Interviewer: What is the target, and where does the binder sit?

Designer: It is a YCII-related domain-containing protein from Prochlorococcus. The binder, a nanobody, sits across a patch of helices, loops and strand. Nothing here is measured in a lab: structures are computed, and each outcome is judged from the predicted interface.

Interviewer: The target sequence is: MPFFVKTEIIKKEYLINNDLKRKIINEHIDWVKKLKKEGINIKSGFLVDELNRPGDGGLLILEMNNYRNALKIIKNDPMIKNDLVEWKLNEWVDPNKSI

The starting nanobody, numbered sequentially rather than by an antibody scheme, is: EVQLVESGGGVVQPGGSLRLSCAASGFTVSDLVMYWYRQAAGIERELIAAIIVKGYIYYVDSVKGRFTISRDNSENTMYLQMNSLRAEDTGLYYCARPDLSRGGHSSDKDNIWGQGTLVTVSS

In silico complex, binder last:
Amino acid sequence: MPFFVKTEIIKKEYLINNDLKRKIINEHIDWVKKLKKEGINIKSGFLVDELNRPGDGGLLILEMNNYRNALKIIKNDPMIKNDLVEWKLNEWVDPNKSI
Amino acid sequence: EVQLVESGGGVVQPGGSLRLSCAASGFTVSDLVMYWYRQAAGIERELIAAIIVKGYIYYVDSVKGRFTISRDNSENTMYLQMNSLRAEDTGLYYCARPDLSRGGHSSDKDNIWGQGTLVTVSS
């Protein structure tokens, strides 16, 4: 099955309370755990730089049969529903898969 | 088909109260974050309140303790109860939500906005 990648970066200002950000991130973590328990091949994490510092955004990888179904799943992400992030969903295509 | 319609604006004296409504269609008000913004003459719109999916609430400092955001899923409507109104609260009030209609990415665009409802606080 194809792989889809959601990239994201936390929006700068308007849930300006770190407590609210932490709550939404915790909801995201629980949402990913629920999908894994339902048998969906999904991984989610944030990106760090060479000094192990966050701030370069997050990455979610999802195996799904098509873009439309991947998008349906992603639109339920608490990070998106609560407008915490700028995000983009793309299919990851391995150019070496053709025979 | 996503629409937001504000109502409940009017003219009030300082210290008075108003309740604004934001009637939603094409989506459920509890499914995503929703916002109240206001715009005074000659100033850009400012965020004043937000209610997130789980019901946690944000207010800017200038309205804390005076304004209350809420929603009613049975009427599919968000509210802003405004108490202890001041002259500086005068402006056009908008409700808003994130625009998720761009399949597969967030937009650099503004939210989906209502038309606004005018609040005038004058003595």

Each round edits the template, meaning the best design so far. Where does glycine 104 to methionine, in CDR3, stand against it?

Designer: Level in predicted binding, so the template stays. Gly104 makes a backbone hydrogen bond with target Leu89, whereas methionine only grazes target Trp87 and Lys88. Binder Ser106 also loses its bonds to Trp87, while binder Asp31 gains one to target Lys81, which may compensate.

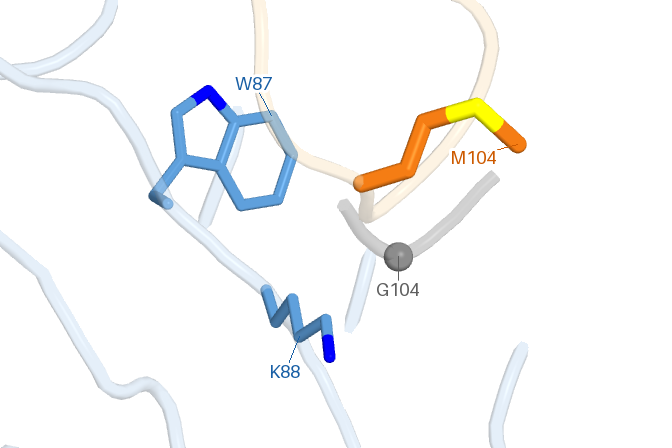
Glycine 104 to methionine beside target Trp87 and Lys88, with the old residue gray, the new orange and the target blue. Dashes in these pictures mark polar contacts in a single prediction; the text goes by what most predictions agree on, which may be fewer bonds.

Interviewer: Is the binder improved by serine 106 to alanine, in the same loop?

Designer: It appears not; predicted binding is unchanged. Serine rests against target Glu86 and Trp87 and hydrogen bonds to the latter's backbone. Alanine hardly reaches Glu86, and neighbouring CDR3 contacts go too. The contacts don't explain why this is tolerated.

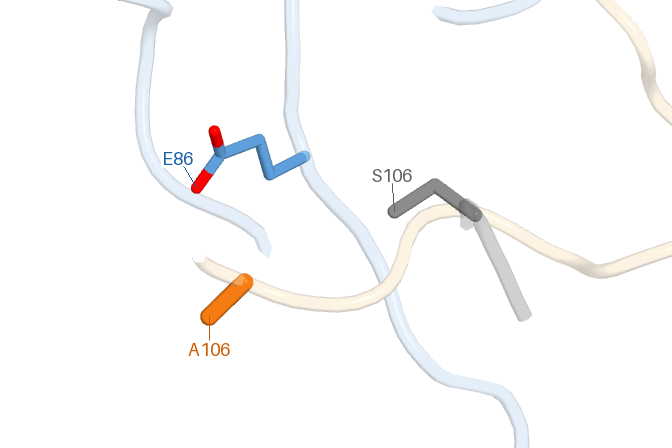
Serine 106 to alanine, with target Glu86.

Interviewer: Does leucine 100 to serine, also in CDR3, leave predicted affinity intact?

Designer: Yes, modelled affinity is intact. Leucine lies against target Ile80, and its backbone bonds to target Lys75. The smaller serine only brushes Lys75, which suggests those contacts contribute little in this template.

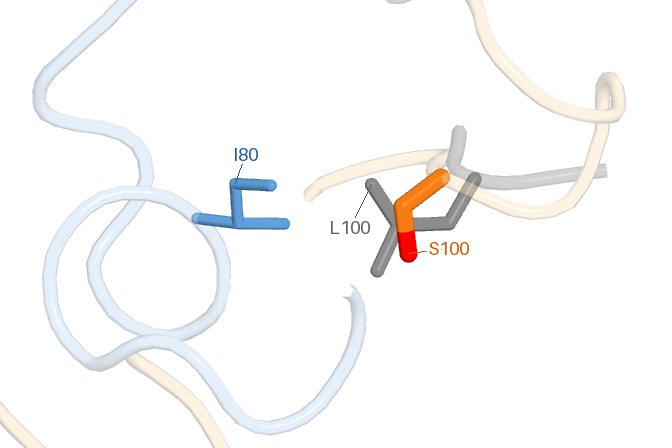
Leucine 100 to serine, with target Ile80.

Interviewer: Does glycine 103 to valine give the target a stronger partner?

Designer: No, an equivalent one is predicted. Either residue at this CDR3 position only skims target Tyr67 and Leu71, so the added hydrophobic bulk seems to find little to hold.

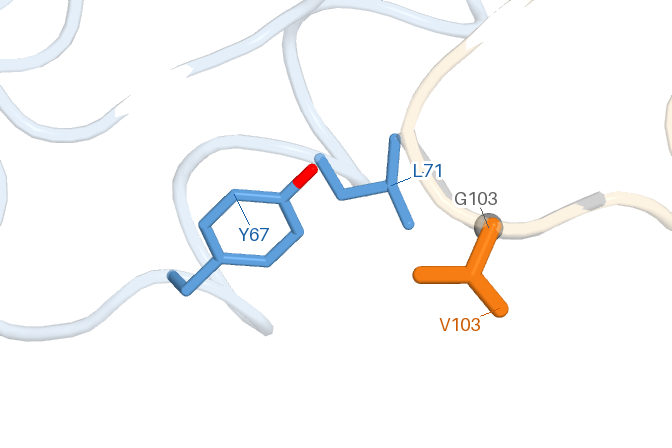
Glycine 103 to valine, with target Tyr67 and Leu71.

Interviewer: What is the impact of leucine 32 to lysine with tyrosine 35 to tryptophan, both in CDR1?

Designer: Predicted binding strength falls sharply. In the template, Leu32 leans on target Lys81, and Tyr35 touches and hydrogen bonds to target Asp83. The variant cannot be placed reliably, so its contacts are unknown. Lysine might repel Lys81, and tryptophan lacks tyrosine's hydroxyl, but neither edit can be blamed alone.

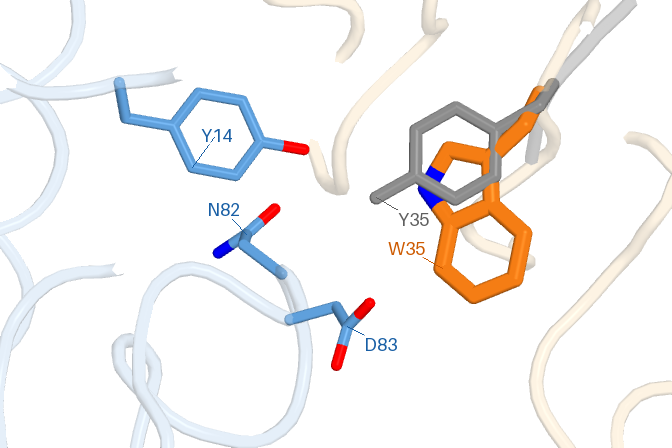
Tyrosine 35 to tryptophan, with target Tyr14, Asn82 and Asp83.

Interviewer: Does glycine 104 to arginine cost us anything?

Designer: No, it gains predicted binding and becomes the template. Arginine lies along target Lys88, and the backbone bond to target Leu89 passes to binder Gly103. Binder Lys54 also gains a salt bridge with target Glu27, though some CDR2 packing is lost. Arginine and Lys88 are both positive, so the benefit probably comes from packing or the rearranged contacts.

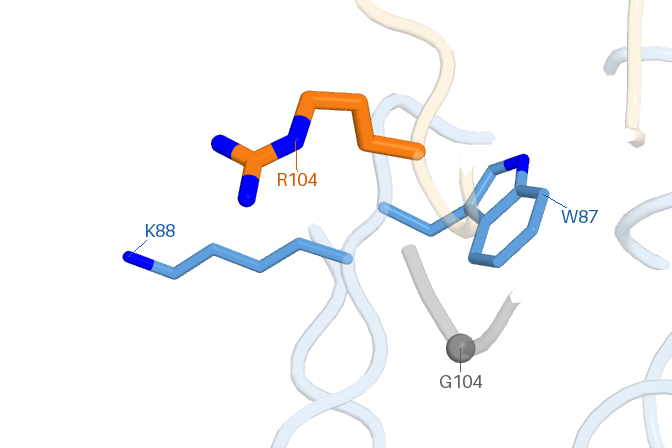
Glycine 104 to arginine, with target Trp87 and Lys88.

Interviewer: Where does glycine 103 to alanine stand against this template?

Designer: Behind it, by prediction. Alanine keeps the backbone bond to target Leu89 and adds contact with target Tyr67, but binder Lys54 loses its salt bridge. Now that position 103 pairs with the target strand, glycine's backbone freedom may matter more than when valine was tolerated.

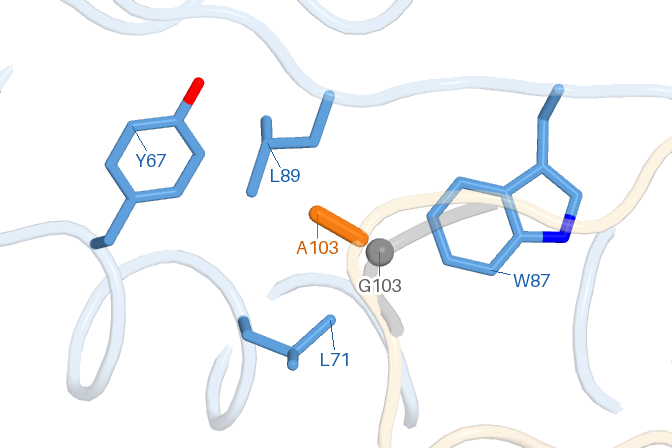
Glycine 103 to alanine, with target Tyr67, Leu71, Trp87 and Leu89.

Interviewer: Is the binder improved by aspartate 31 to glutamine, in CDR1, together with leucine 100 to arginine?

Designer: It appears not; predicted binding worsens. Position 31 remains at the fringe of target Lys81. Arginine keeps leucine's contacts with target Lys75 and Ile80 and adds a hydrogen bond to the Lys75 backbone. A positive charge near that lysine could be unfavorable, but the two edits aren't separated.

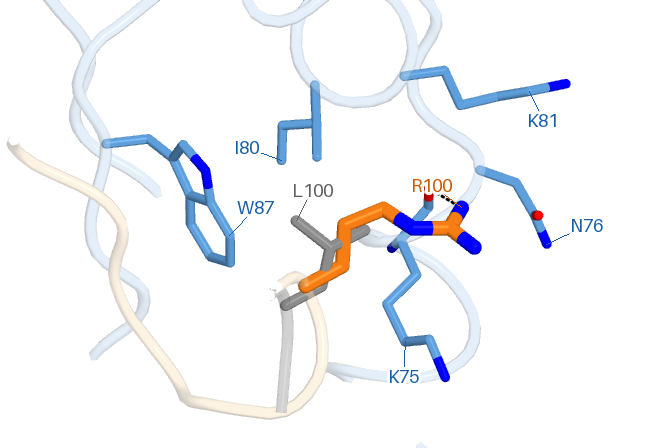
Leucine 100 to arginine, with target Lys75, Ile80 and Lys81.

Interviewer: Do valine 33 to isoleucine and aspartate 108 to serine together leave affinity intact?

Designer: Predicted affinity actually increases, and both join the template. In CDR1, isoleucine keeps valine's backbone bond to target Lys81 and its packing against target Asn82 and Asp83. In CDR3, position 108 has no lasting target contact either way, while binder Ser106 gains contact with target Glu86. A fuller fit or less negative charge near Glu86 could help; neither edit gets sole credit.

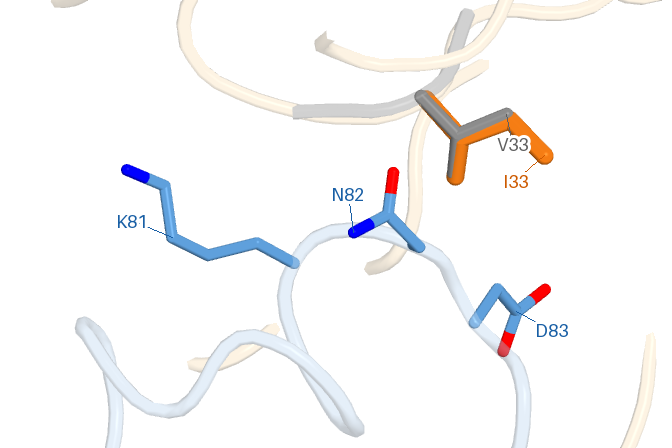
Valine 33 to isoleucine, with target Lys81, Asn82 and Asp83.

Interviewer: Does glycine 103 to asparagine with arginine 104 to leucine make a stronger partner?

Designer: No, a weaker one is predicted. The binder shifts, giving up the backbone bond to target Leu89 and the packing against target Lys88. Asparagine meets target Trp87 instead, which leucine scarcely reaches. Binder His105 also loses a hydrogen bond to target Asp83, so the pair seems to unsettle CDR3.

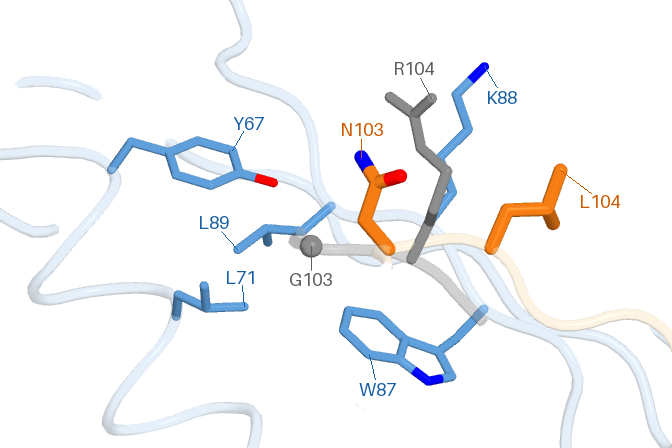
Glycine 103 to asparagine and arginine 104 to leucine, with target Trp87, Lys88 and Leu89.

Interviewer: What is the impact of glycine 103 to asparagine alone?

Designer: Computed binding strength decreases. Asparagine keeps the backbone bond to target Leu89, adds a side-chain bond to it and touches target Tyr67. These contacts don't explain the drop; strain in the loop is one possibility.

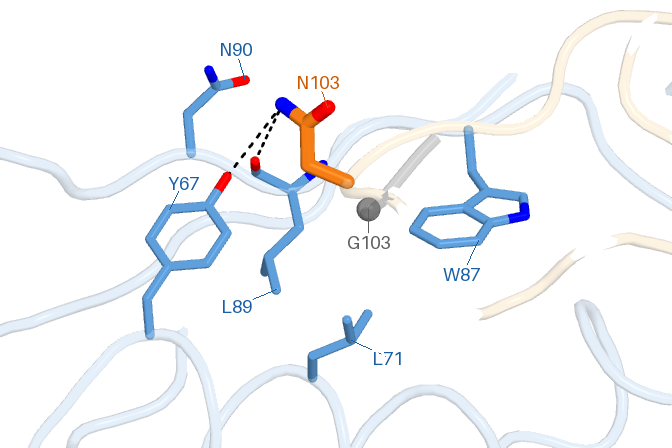
Glycine 103 to asparagine, with target Tyr67, Trp87 and Leu89.

Interviewer: Does histidine 105 to leucine, in CDR3, cost us anything?

Designer: Yes, a great deal of predicted binding is lost. Histidine hydrogen bonds to target Asp83, rests against target Trp87 and pairs with its backbone. Leucine makes only glancing contacts there. Its side chain cannot hydrogen bond, so the polar ring likely anchors the loop.

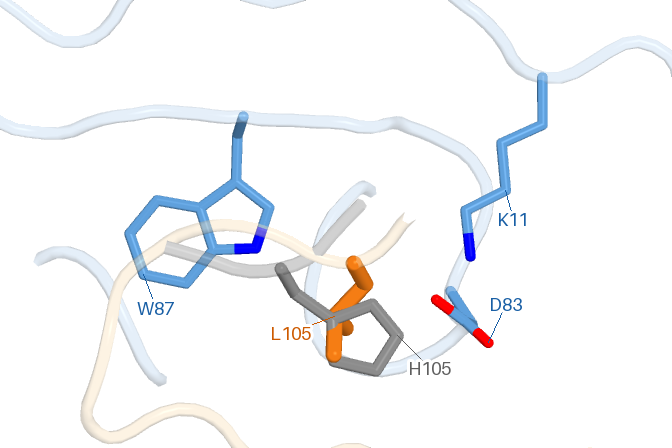
Histidine 105 to leucine, with target Lys11, Asp83 and Trp87.

Interviewer: Where does glycine 103 to serine stand?

Designer: Far behind the template in the prediction. Both residues make the backbone bond to target Leu89, so the contacts don't account for such a large loss.

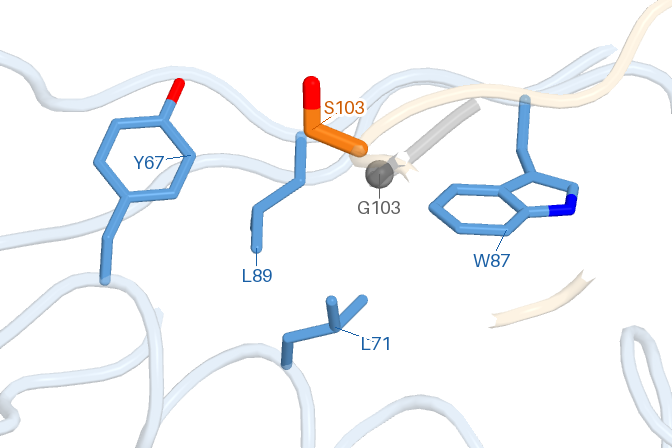
Glycine 103 to serine, with target Tyr67, Leu71, Trp87 and Leu89.

Interviewer: Is the binder improved by serine 106 to tyrosine?

Designer: It appears not; modelled binding is about the same, and serine stays. Tyrosine trades contact with target Glu86 for contact with target Lys88. Together with the earlier alanine result, that suggests a permissive position.

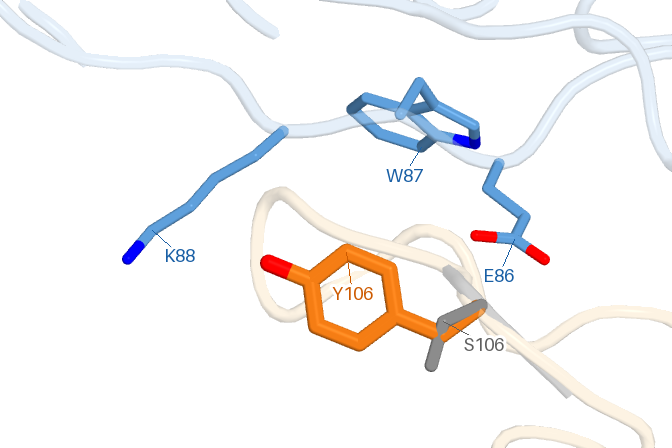
Serine 106 to tyrosine, with target Glu86, Trp87 and Lys88.

Interviewer: Does isoleucine 52 to tyrosine, in CDR2, leave affinity intact?

Designer: Predicted affinity rises, and tyrosine enters the template. Isoleucine touches target Leu20, whereas tyrosine reaches target Ile16 and Asn82. The longer aromatic side chain, with its polar tip, may better span a hydrophobic loop residue and a polar helix residue.

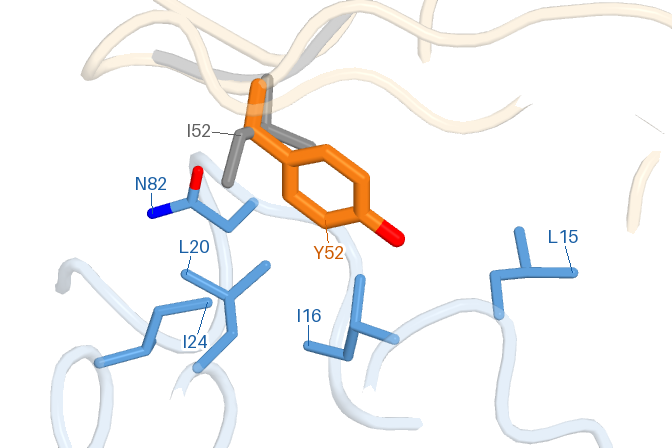
Isoleucine 52 to tyrosine, with target Ile16, Leu20 and Asn82.

Interviewer: Does glycine 103 to leucine give the target a stronger partner?

Designer: No, a weaker one is expected. The binder shifts, and the backbone at 103 bonds to target Tyr67 instead of Leu89. Binder Arg104 leaves target Lys88, and binder His105 loses its bonds to target Asp83 and Trp87. The bulk seems to push CDR3 off the strand.

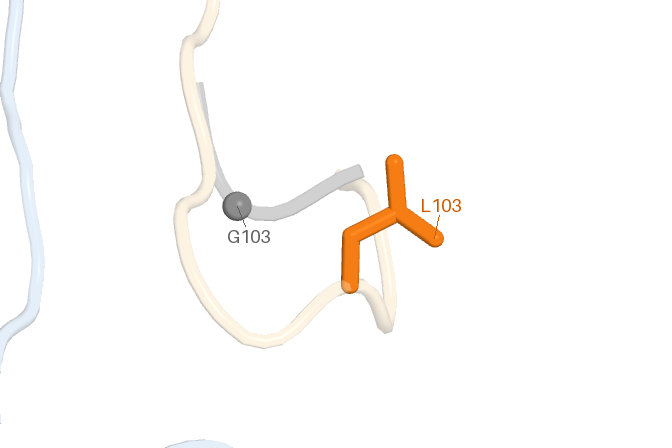
Glycine 103 to leucine, with the old binder laid onto the new pose and no target residue near enough to draw.

Interviewer: What is the impact of valine 53 to serine, in CDR2?

Designer: Predicted binding strength decreases, so valine stays. Serine retains the backbone bond to target Asn82 and adds a side-chain bond, but loses valine's packing against target Lys81 and Asn82. Nonpolar contact appears to be worth more here than the added hydrogen bond.

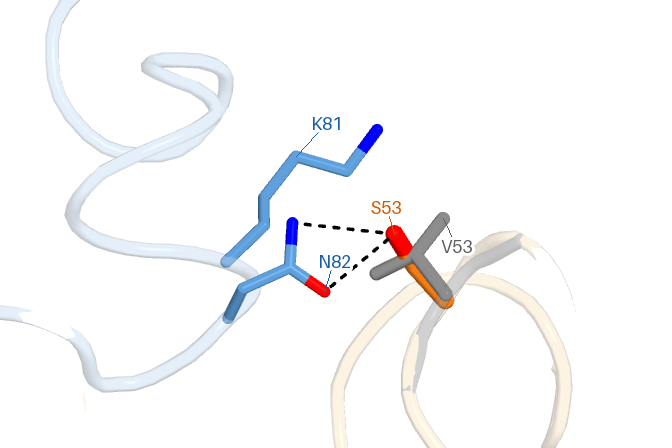
Valine 53 to serine, with target Lys81 and Asn82.

Interviewer: Which design ranks best overall?

Designer: The one combining valine 33 to isoleucine, isoleucine 52 to tyrosine, glycine 104 to arginine and aspartate 108 to serine. It is predicted to bind far better than the start, with a confidently modelled interface.

Its sequence is: EVQLVESGGGVVQPGGSLRLSCAASGFTVSDLIMYWYRQAAGIERELIAAIYVKGYIYYVDSVKGRFTISRDNSENTMYLQMNSLRAEDTGLYYCARPDLSRGRHSSSKDNIWGQGTLVTVSS

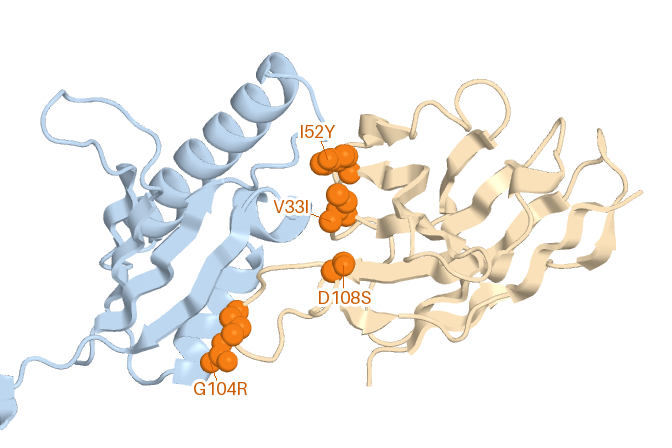
The whole final complex, with the target pale blue, the binder pale orange and side chains that differ from the start as orange spheres.

Interviewer: What does this target want from a binder?

Designer: The predictions favor close packing around target Lys81, Asn82 and Asp83. On the binder, that means hydrophobic side chains at 32, 33 and 53, Tyr35 bonding to Asp83, and Tyr52 reaching across to target Ile16. They also favor CDR3 lying along the target strand from Trp87 to Leu89, with glycine at 103, arginine's long side chain at 104, and histidine at 105 linking Asp83 and Trp87. Binder position 106 accepts small or large residues.

The predictions argue against any side chain at 103 once it pairs with the strand, leucine at 105 and serine at 53. They also disfavor Lys32 combined with Trp35, and Gln31 combined with Arg100. An extra hydrogen bond is no guarantee of better predicted binding.